Substitutions in an antibody against a Dysgonomonas Rieske domain protein

The target is a Rieske domain-containing protein from Dysgonomonas, and the sequence used may represent just one domain of it.

Target sequence: MTNTIKRLTVLTIIFSLWGCEKSENMSTSIPDRPVNIVINTKTQHQFNEPYYRKSYNDQGYGGVLVINYSSGPEVNLAAFDKACPYEAAANNRVDSLNILQVQCPKCKSIFEIGDGTGRCKSGPSTERLRKYYINKNGDTYRIQN

The binder is an antibody Fv, starting from these variable domains: VH: EVKLLESGPGLVQPSQTLSLTCTVSGFSVTSYIMSWVRQPPGKGLEWIAAIFPNGAKLYNSALKSRLSINRDTSKSQVFLKMNSLQTEDTAIYFCTRLDYDGNIDYWGPGTMVTVSS VL: DIQMTQSPPSLSASLGDKVTITCQASQDIGLALAWYQQKPGKAPRQLIRYTSELDLGTPSRFSGSGSGRDFSFSISNVASEDIASYYCLQPGHLFTFGAGTKLEIK

Here is the predicted structure of the unmutated complex.
Amino acid sequence: MTNTIKRLTVLTIIFSLWGCEKSENMSTSIPDRPVNIVINTKTQHQFNEPYYRKSYNDQGYGGVLVINYSSGPEVNLAAFDKACPYEAAANNRVDSLNILQVQCPKCKSIFEIGDGTGRCKSGPSTERLRKYYINKNGDTYRIQN
Amino acid sequence: EVKLLESGPGLVQPSQTLSLTCTVSGFSVTSYIMSWVRQPPGKGLEWIAAIFPNGAKLYNSALKSRLSINRDTSKSQVFLKMNSLQTEDTAIYFCTRLDYDGNIDYWGPGTMVTVSS
Amino acid sequence: DIQMTQSPPSLSASLGDKVTITCQASQDIGLALAWYQQKPGKAPRQLIRYTSELDLGTPSRFSGSGSGRDFSFSISNVASEDIASYYCLQPGHLFTFGAGTKLEIK
Repeated sequence: MTNTIKRLTVLTIIFSLWGCEKSENMSTSIPDRPVNIVINTKTQHQFNEPYYRKSYNDQGYGGVLVINYSSGPEVNLAAFDKACPYEAAANNRVDSLNILQVQCPKCKSIFEIGDGTGRCKSGPSTERLRKYYINKNGDTYRIQN
Repeated sequence: EVKLLESGPGLVQPSQTLSLTCTVSGFSVTSYIMSWVRQPPGKGLEWIAAIFPNGAKLYNSALKSRLSINRDTSKSQVFLKMNSLQTEDTAIYFCTRLDYDGNIDYWGPGTMVTVSS
Repeated sequence: DIQMTQSPPSLSASLGDKVTITCQASQDIGLALAWYQQKPGKAPRQLIRYTSELDLGTPSRFSGSGSGRDFSFSISNVASEDIASYYCLQPGHLFTFGAGTKLEIK
């Protein structure tokens, strides 16, 4: 009886740890494709507005979505490939579900974009949206690979 | 139970500043997007402003220069200010909450604001 | 900003009719469109999210369809409790309502 209780306790701890590792990976299912986007917030003033976003459908694999996920006067940009990482097809792009989230129209996976992570919140995807590195210098943001 | 209740001045004069308060219960104002929607008598709905959990503020582009949205977490309140009132600002003003998926899931009963000299 | 053009501005229907309301977006909004009902003297209530997904408690005689820029909302078998104004909303950028459609029963 004591050994059985100890084994159940260990299994419970292991399962609890597994439940805490959601949305851990960047997408590896989306191929590397050219991205060359330059944003200057002094000339493209809309990027200074919180949650402003713009799509560049000729960039990357499925297109690139750039969002200002900042809460305040500072600008914080994130850039995501629009291809759903579960479907992994260039023509299967996520669509706006609301101002914080996008959704794959086929598999129905929902991804968070309002916090800059691209993590899958619900649905079959185990990968987050592919996120591109942004090099900031003053008011200029370069998304180049 | 989620509740939203608007309060405001009722009657105001042109050129004055409108101040509205939404008092909520059953949730934290920092856990949801809070917004304001207005409706002139006999007319349609117009979204005005929102404040996000992280403090970001969004405004209707046509009204942005006259608007300010704020909140006070300790009082469970959301505030709307609108400067330079005109008669066309006469409307019912609704406080709203957006659900976890970003849909408007709760509306207050609304408060009537009449702008008239 | 995204404009939503809703038509018609008003409808008269007999009980049991099918009615259809349309919204057109000024830009492609994918499937990010909701439909709201407002009964006289009441706050609005959401009926449909994401173009065609009925909210909990929405009767099955309500339906929505469309994508991109062109969207439709239909009520089959119109009942007296359907007397209301109906609004589309795009929530994907800022929030933009259609101008509304007032439904009356003959």

Binder residues carry the prefix H: (heavy chain) or L: (light chain), and target residues carry none. Numbering is sequential along each chain and follows no antibody scheme. Every structure and binding outcome here is computed, and nothing has been measured.

The site combines strands and loops, mainly Glu49 to Arg53, Tyr69 to Ser71 and Asp95 to Gln101. Initially, CDR-H2 lies against Pro50, Tyr51, Ser71, Ile99 and Leu100, while the framework residue H:Lys64 pairs with Glu49. CDR-H3 reaches Asn98, CDR-L1 and CDR-L2 meet Leu97, and CDR-L3 forms a backbone hydrogen bond with Arg53. Each trial makes one substitution in the template, meaning the best design so far, and is compared with it.

Trial 1 changes L:glycine 30 to lysine, in CDR-L1, and the variant is a poorer predicted binder. The glycine only grazes Asp95. A lysine might in principle pair with that acid, but the variant cannot be placed reliably on the target, so its contacts are unknown.

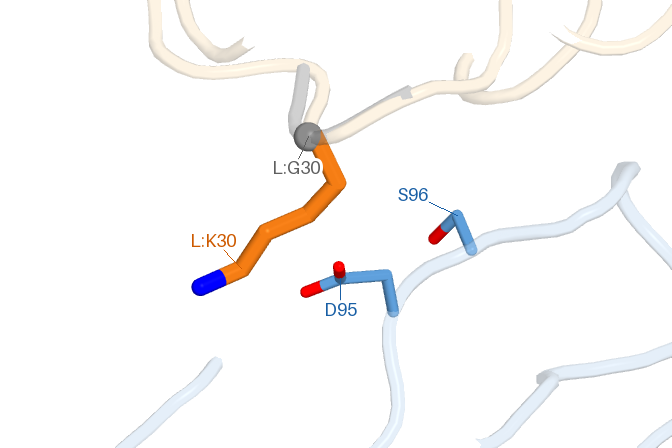
L:glycine 30 to lysine, overlaid on the template's pose near Asp95 and Ser96, with the old side chain gray, the new one orange and target residues blue. Each close-up shows one of several predicted models, with close polar atoms joined by dashes; a bond that most other predictions lack is treated as absent in the text.

In trial 2, L:proline 91 to tryptophan in CDR-L3 is a predicted loss. The proline lies lightly against Leu97, Asn98 and Ile99, and the variant's binding mode is uncertain. The large indole may need more room than this stretch of target leaves.

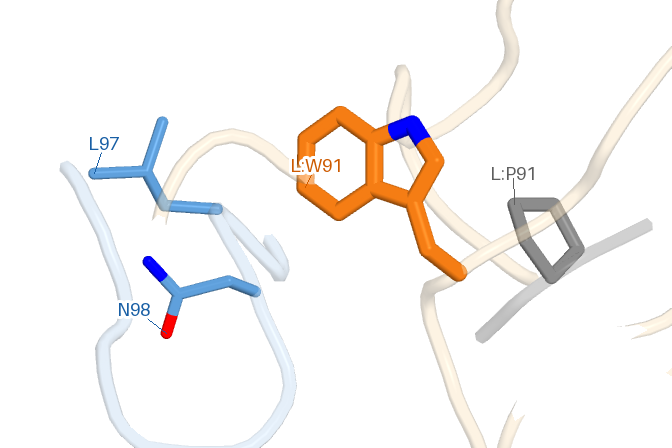
L:proline 91 to tryptophan, beside Leu97 and Asn98.

Trial 3, L:alanine 32 to proline in CDR-L1, ranks lower. The alanine rests on Leu97, whereas the variant has no dependable modelled position. Proline restricts the backbone and removes its amide hydrogen, either of which could disturb a loop this close to the target.

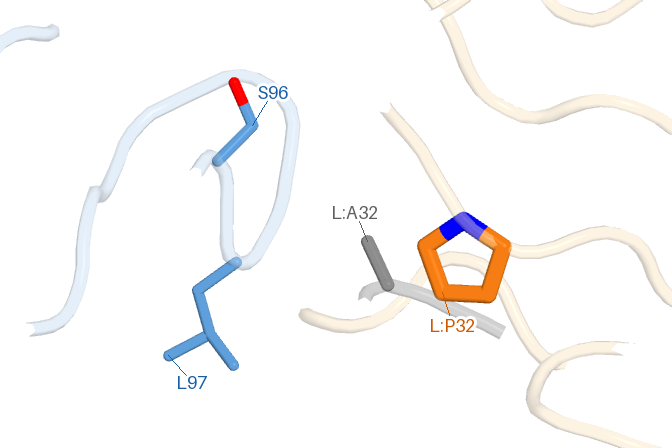
L:alanine 32 to proline, beside Ser96 and Leu97.

With H:alanine 56 to serine in CDR-H2, trial 4 is predicted to bind worse. The alanine's methyl group sits against Tyr51 and Ser71. No clear arrangement emerges for the variant, but a hydroxyl here might lose its water without finding a new partner.

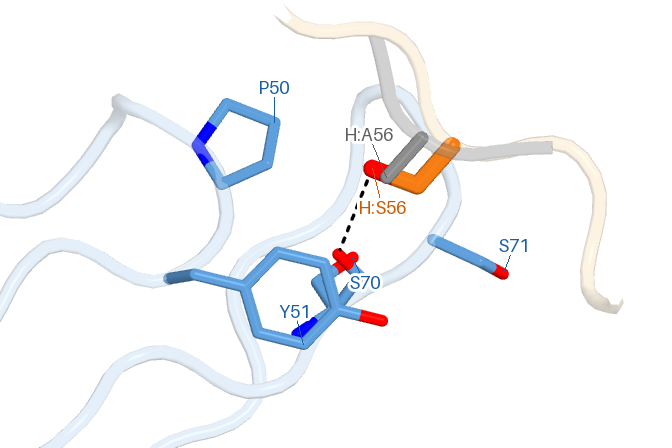
H:alanine 56 to serine, with Pro50, Tyr51, Ser70 and Ser71.

Trial 5 changes L:glycine 30 to arginine, and the predicted effect is negative. As with lysine, the glancing contact with Asp95 gives way to an uncertain complex. The two results suggest that a long, positive side chain is unsuitable here, or that the loop depends on glycine's flexibility.

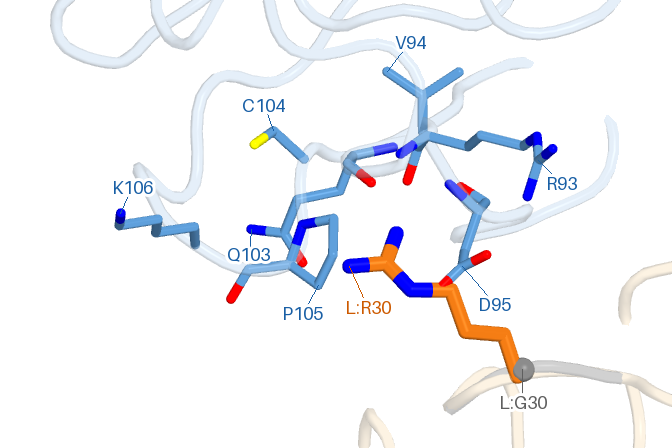
L:glycine 30 to arginine, overlaid on the template's pose near Arg93, Asp95, Gln103 and Lys106.

In trial 6, H:glycine 102 to asparagine in CDR-H3 gives a poorer predicted binder. The glycine just reaches Asn98. Although two asparagines can hydrogen-bond, the variant's placement is too doubtful to show this, and the loop may have little room for a side chain.

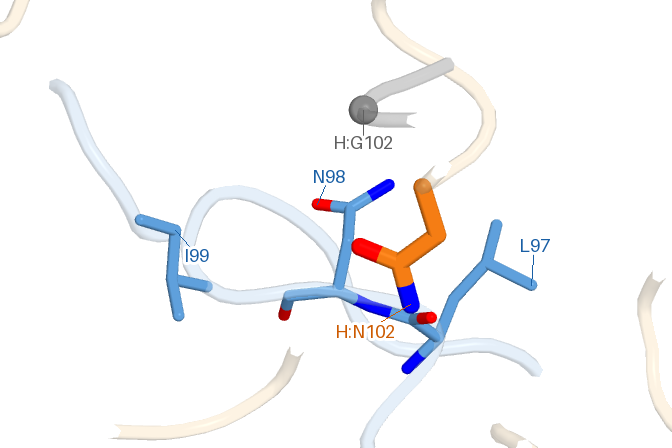
H:glycine 102 to asparagine, overlaid on the template's pose near Leu97, Asn98 and Ile99.

Trial 7, H:phenylalanine 52 to tyrosine in CDR-H2, is a predicted loss. The phenyl ring nestles against Tyr51, Ile99 and Leu100, a largely nonpolar patch. The variant has no trustworthy pose, so it is only an inference that the added hydroxyl suits these neighbours poorly.

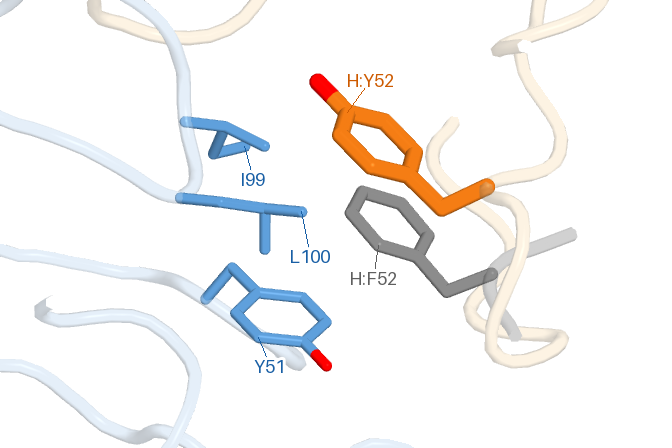
H:phenylalanine 52 to tyrosine, with Tyr51, Ile99 and Leu100.

For trial 8, L:histidine 93 to isoleucine in CDR-L3, the design ranks lower and the starting sequence remains the template. The histidine makes only marginal contact with Arg53, and the variant's orientation is unresolved. These contacts do not explain the result, though isoleucine does give up a flat ring capable of hydrogen bonding.

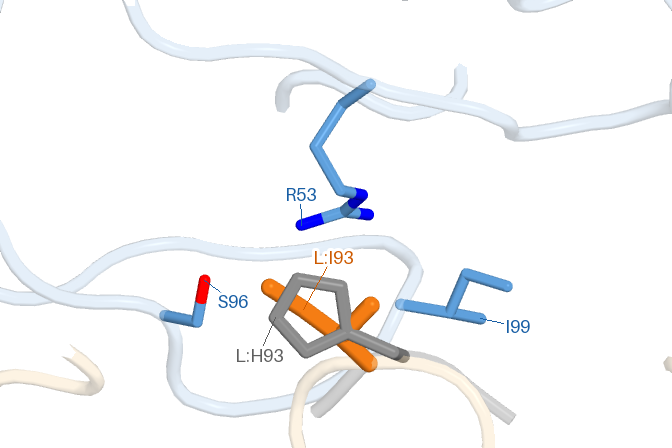
L:histidine 93 to isoleucine, with Arg53, Ser96 and Ile99.

Trial 9 changes L:proline 91 to serine, a large predicted gain that becomes the template. Where proline merely brushed the target, L:Ser91 forms a backbone-to-backbone hydrogen bond with Ile99, and another appears between L:Leu31 and Ser96. Packing on Tyr51 passes from H:Ala56 to H:Leu58. Removing the proline ring probably lets the backbone settle against the target. Since tryptophan also removes that ring yet ranks lower, the small size of serine seems to matter too.

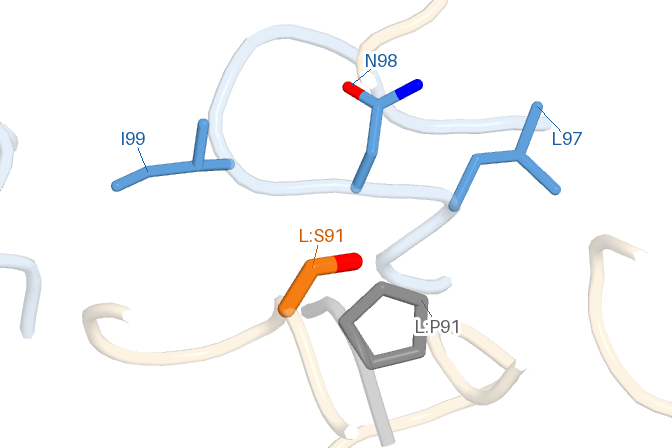
L:proline 91 to serine, with Leu97, Asn98 and Ile99.

In trial 10, L:glycine 92 to phenylalanine in CDR-L3 is predicted to bind better and is carried forward. The template's glycine scarcely meets Arg53, whereas the new ring lies against both Arg53 and Ser96. An aromatic face suits arginine's long, flat-ended side chain and plausibly covers previously unused surface. L:His93 and H:Leu58 also come to rest on Glu49, the leucine leaving Tyr51.

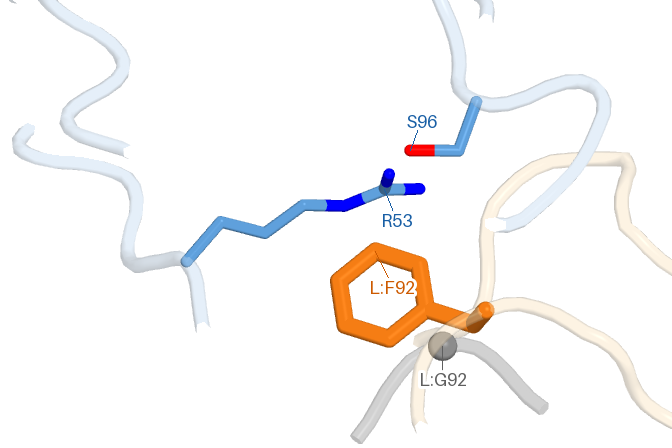
L:glycine 92 to phenylalanine, with Arg53 and Ser96.

Trial 11, H:glycine 102 to histidine, ranks lower. The histidine turns a faint contact with Asn98 into packing on Asn98 and Leu100. However, H:Leu58 and L:His93 both lose Glu49, and H:Ala56 shifts from Pro50 to Tyr51. Taken with the asparagine variant, this suggests that added bulk here disturbs the wider fit.

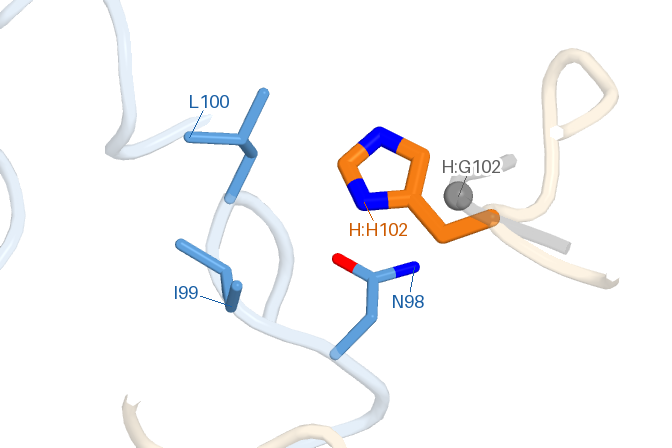
H:glycine 102 to histidine, with Asn98, Ile99 and Leu100.

With H:aspartate 101 to asparagine in CDR-H3, trial 12 leaves predicted binding essentially unchanged, and the template stays. The backbone hydrogen bond to Asn98 survives, the aspartate's salt bridge with Lys121 disappears, and H:Ala56 regains Tyr51. The charge pair therefore appears to contribute little.

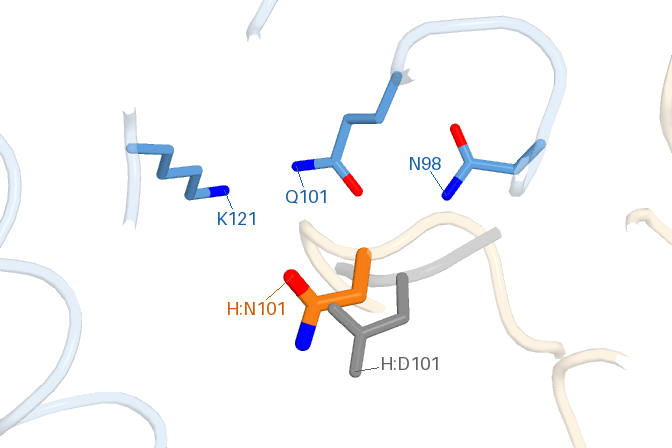
H:aspartate 101 to asparagine, with Asn98, Gln101 and Lys121.

Trial 13 changes L:leucine 31 to tyrosine in CDR-L1, which ranks about level and is not kept. Both residues make the backbone hydrogen bond with Ser96, but the side chain trades Leu97 for Asp95. Elsewhere, new hydrogen bonds join the L:Phe92 backbone to Arg53 and L:His93 to the Tyr51 backbone. These gains may simply offset the lost hydrophobic contact.

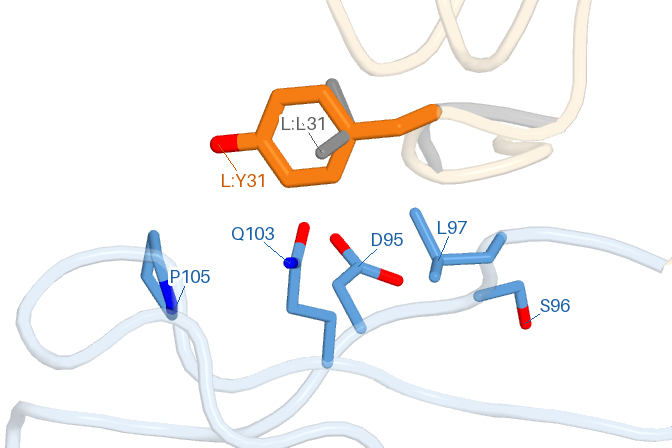
L:leucine 31 to tyrosine, with Asp95, Ser96, Leu97, Gln103 and Pro105.

In trial 14, H:leucine 58 to alanine in CDR-H2 gives a much poorer predicted binder. The leucine covers Glu49 and Pro50, while alanine hardly reaches Pro50, and H:Phe52 also loses Leu100. A new backbone hydrogen bond from L:Phe92 to Arg53 does not compensate. The leucine's nonpolar bulk probably helps to seat the whole loop.

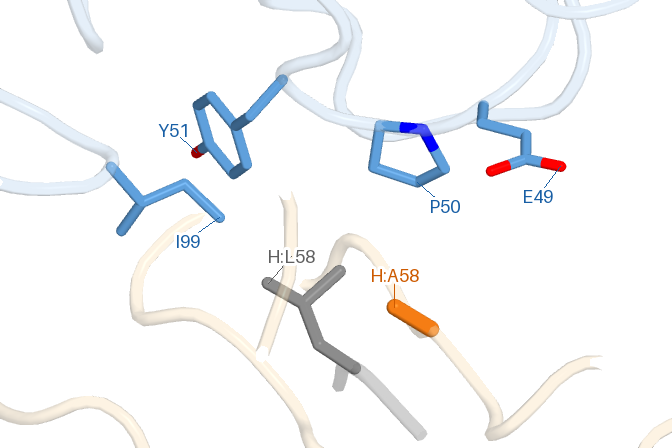
H:leucine 58 to alanine, with Glu49, Pro50, Tyr51 and Ile99.

Trial 15, L:phenylalanine 92 to tryptophan, is predicted to bind far worse. The indole still lies on Arg53 and Ser96, and the backbone adds a hydrogen bond to Arg53, but H:Leu58 and L:His93 come away from Glu49. The local contacts do not account for so large a loss. Possibly one ring fills the space and a double ring displaces its neighbours.

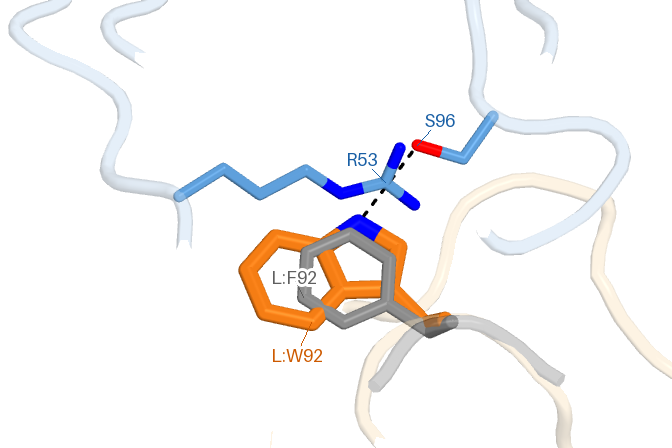
L:phenylalanine 92 to tryptophan, with Arg53 and Ser96.

For trial 16, L:tyrosine 50 to leucine in CDR-L2, the predicted effect is strongly negative. Either side chain contacts Leu97, yet in the variant L:Leu31 loses Leu97, H:Leu58 loses Glu49 and H:Asp101 loses its salt bridge with Lys121. The broad tyrosine ring may support the surrounding fit in a way that a branched aliphatic group cannot.

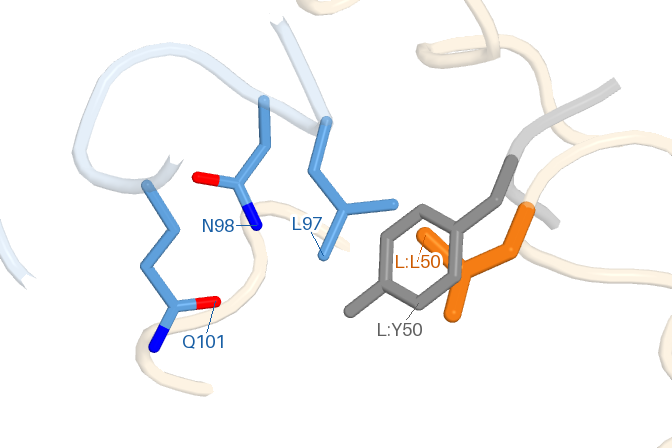
L:tyrosine 50 to leucine, with Leu97, Asn98 and Gln101.

Trial 17 changes L:leucine 94 to lysine in CDR-L3, giving a better predicted binder that becomes the template. The leucine only skims Glu49 and Ile99, whereas the lysine forms a salt bridge with Glu49, the likely source of the gain. L:His93 now rests on Tyr51 and hydrogen-bonds to the Pro50 backbone, and the L:Phe92 backbone bonds to Arg53. H:Leu58 gives up Glu49, and the H:Asp101 salt bridge with Lys121 is lost.

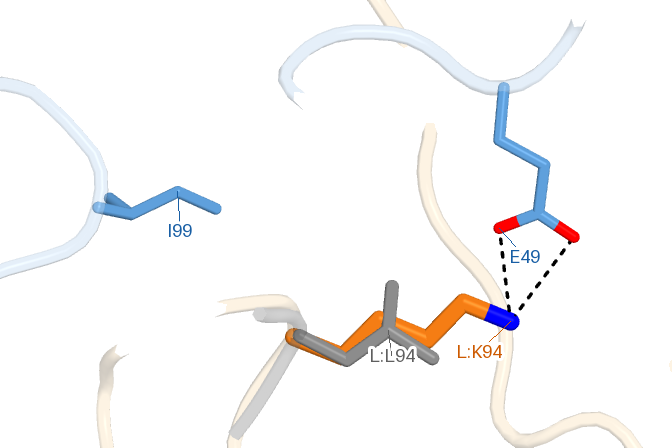
L:leucine 94 to lysine, with Glu49 and Ile99.

The best design overall thus carries three substitutions, all in CDR-L3: L:proline 91 to serine, L:glycine 92 to phenylalanine and L:leucine 94 to lysine. It is a far better predicted binder than the starting antibody, and its interface is modelled with confidence.

Final sequence: VH: EVKLLESGPGLVQPSQTLSLTCTVSGFSVTSYIMSWVRQPPGKGLEWIAAIFPNGAKLYNSALKSRLSINRDTSKSQVFLKMNSLQTEDTAIYFCTRLDYDGNIDYWGPGTMVTVSS VL: DIQMTQSPPSLSASLGDKVTITCQASQDIGLALAWYQQKPGKAPRQLIRYTSELDLGTPSRFSGSGSGRDFSFSISNVASEDIASYYCLQSFHKFTFGAGTKLEIK

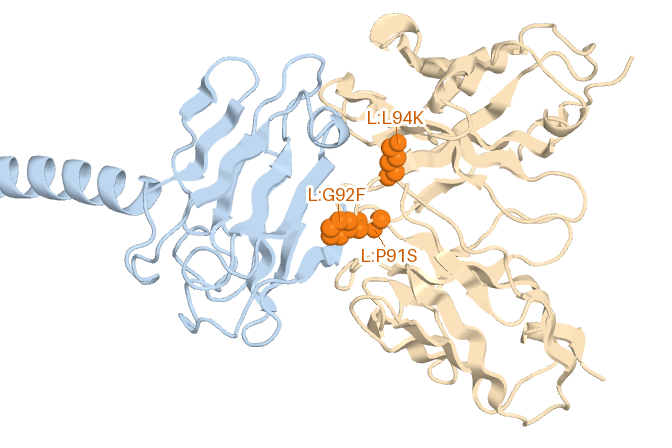
The final complex, with the target pale blue, the binder pale orange and side chains that differ from the start as orange spheres.

Against this target, the predictions favor a light chain that meets the Ser96 to Ile99 segment backbone to backbone, through L:Leu31, L:Ala32 and a small residue such as serine at L:91. They also favor a phenyl ring at L:92 over Arg53 and Ser96, histidine at L:93 for packing and hydrogen bonding from Glu49 to Tyr52, and lysine at L:94 opposite Glu49. Leu97 is better served by tyrosine at L:50 than by leucine.

On the heavy chain, the preferred residues are nonpolar ones in CDR-H2: H:Phe52 against Tyr51 and Ile99, the small H:Ala56 among Pro50, Tyr51 and Ser71, and the bulkier H:Leu58 on Pro50. H:Asn54 bonds to Tyr51, H:Tyr100 meets Leu100 and Glu112, and L:Phe95 touches Ile99, although no trial tests these three. H:101 tolerates asparagine and L:31 tolerates tyrosine, each keeping its backbone hydrogen bond.

The predictions disfavor proline at L:32 or L:91, tryptophan at L:91 or L:92, added hydroxyls at H:52 or H:56, long basic side chains at L:30, and asparagine or histidine in place of H:Gly102, though several of these warnings rest on variants with uncertain structures. A new local contact is no guarantee of a predicted gain, and a side chain is favored when it complements its partner while the rest of the interface stays well seated.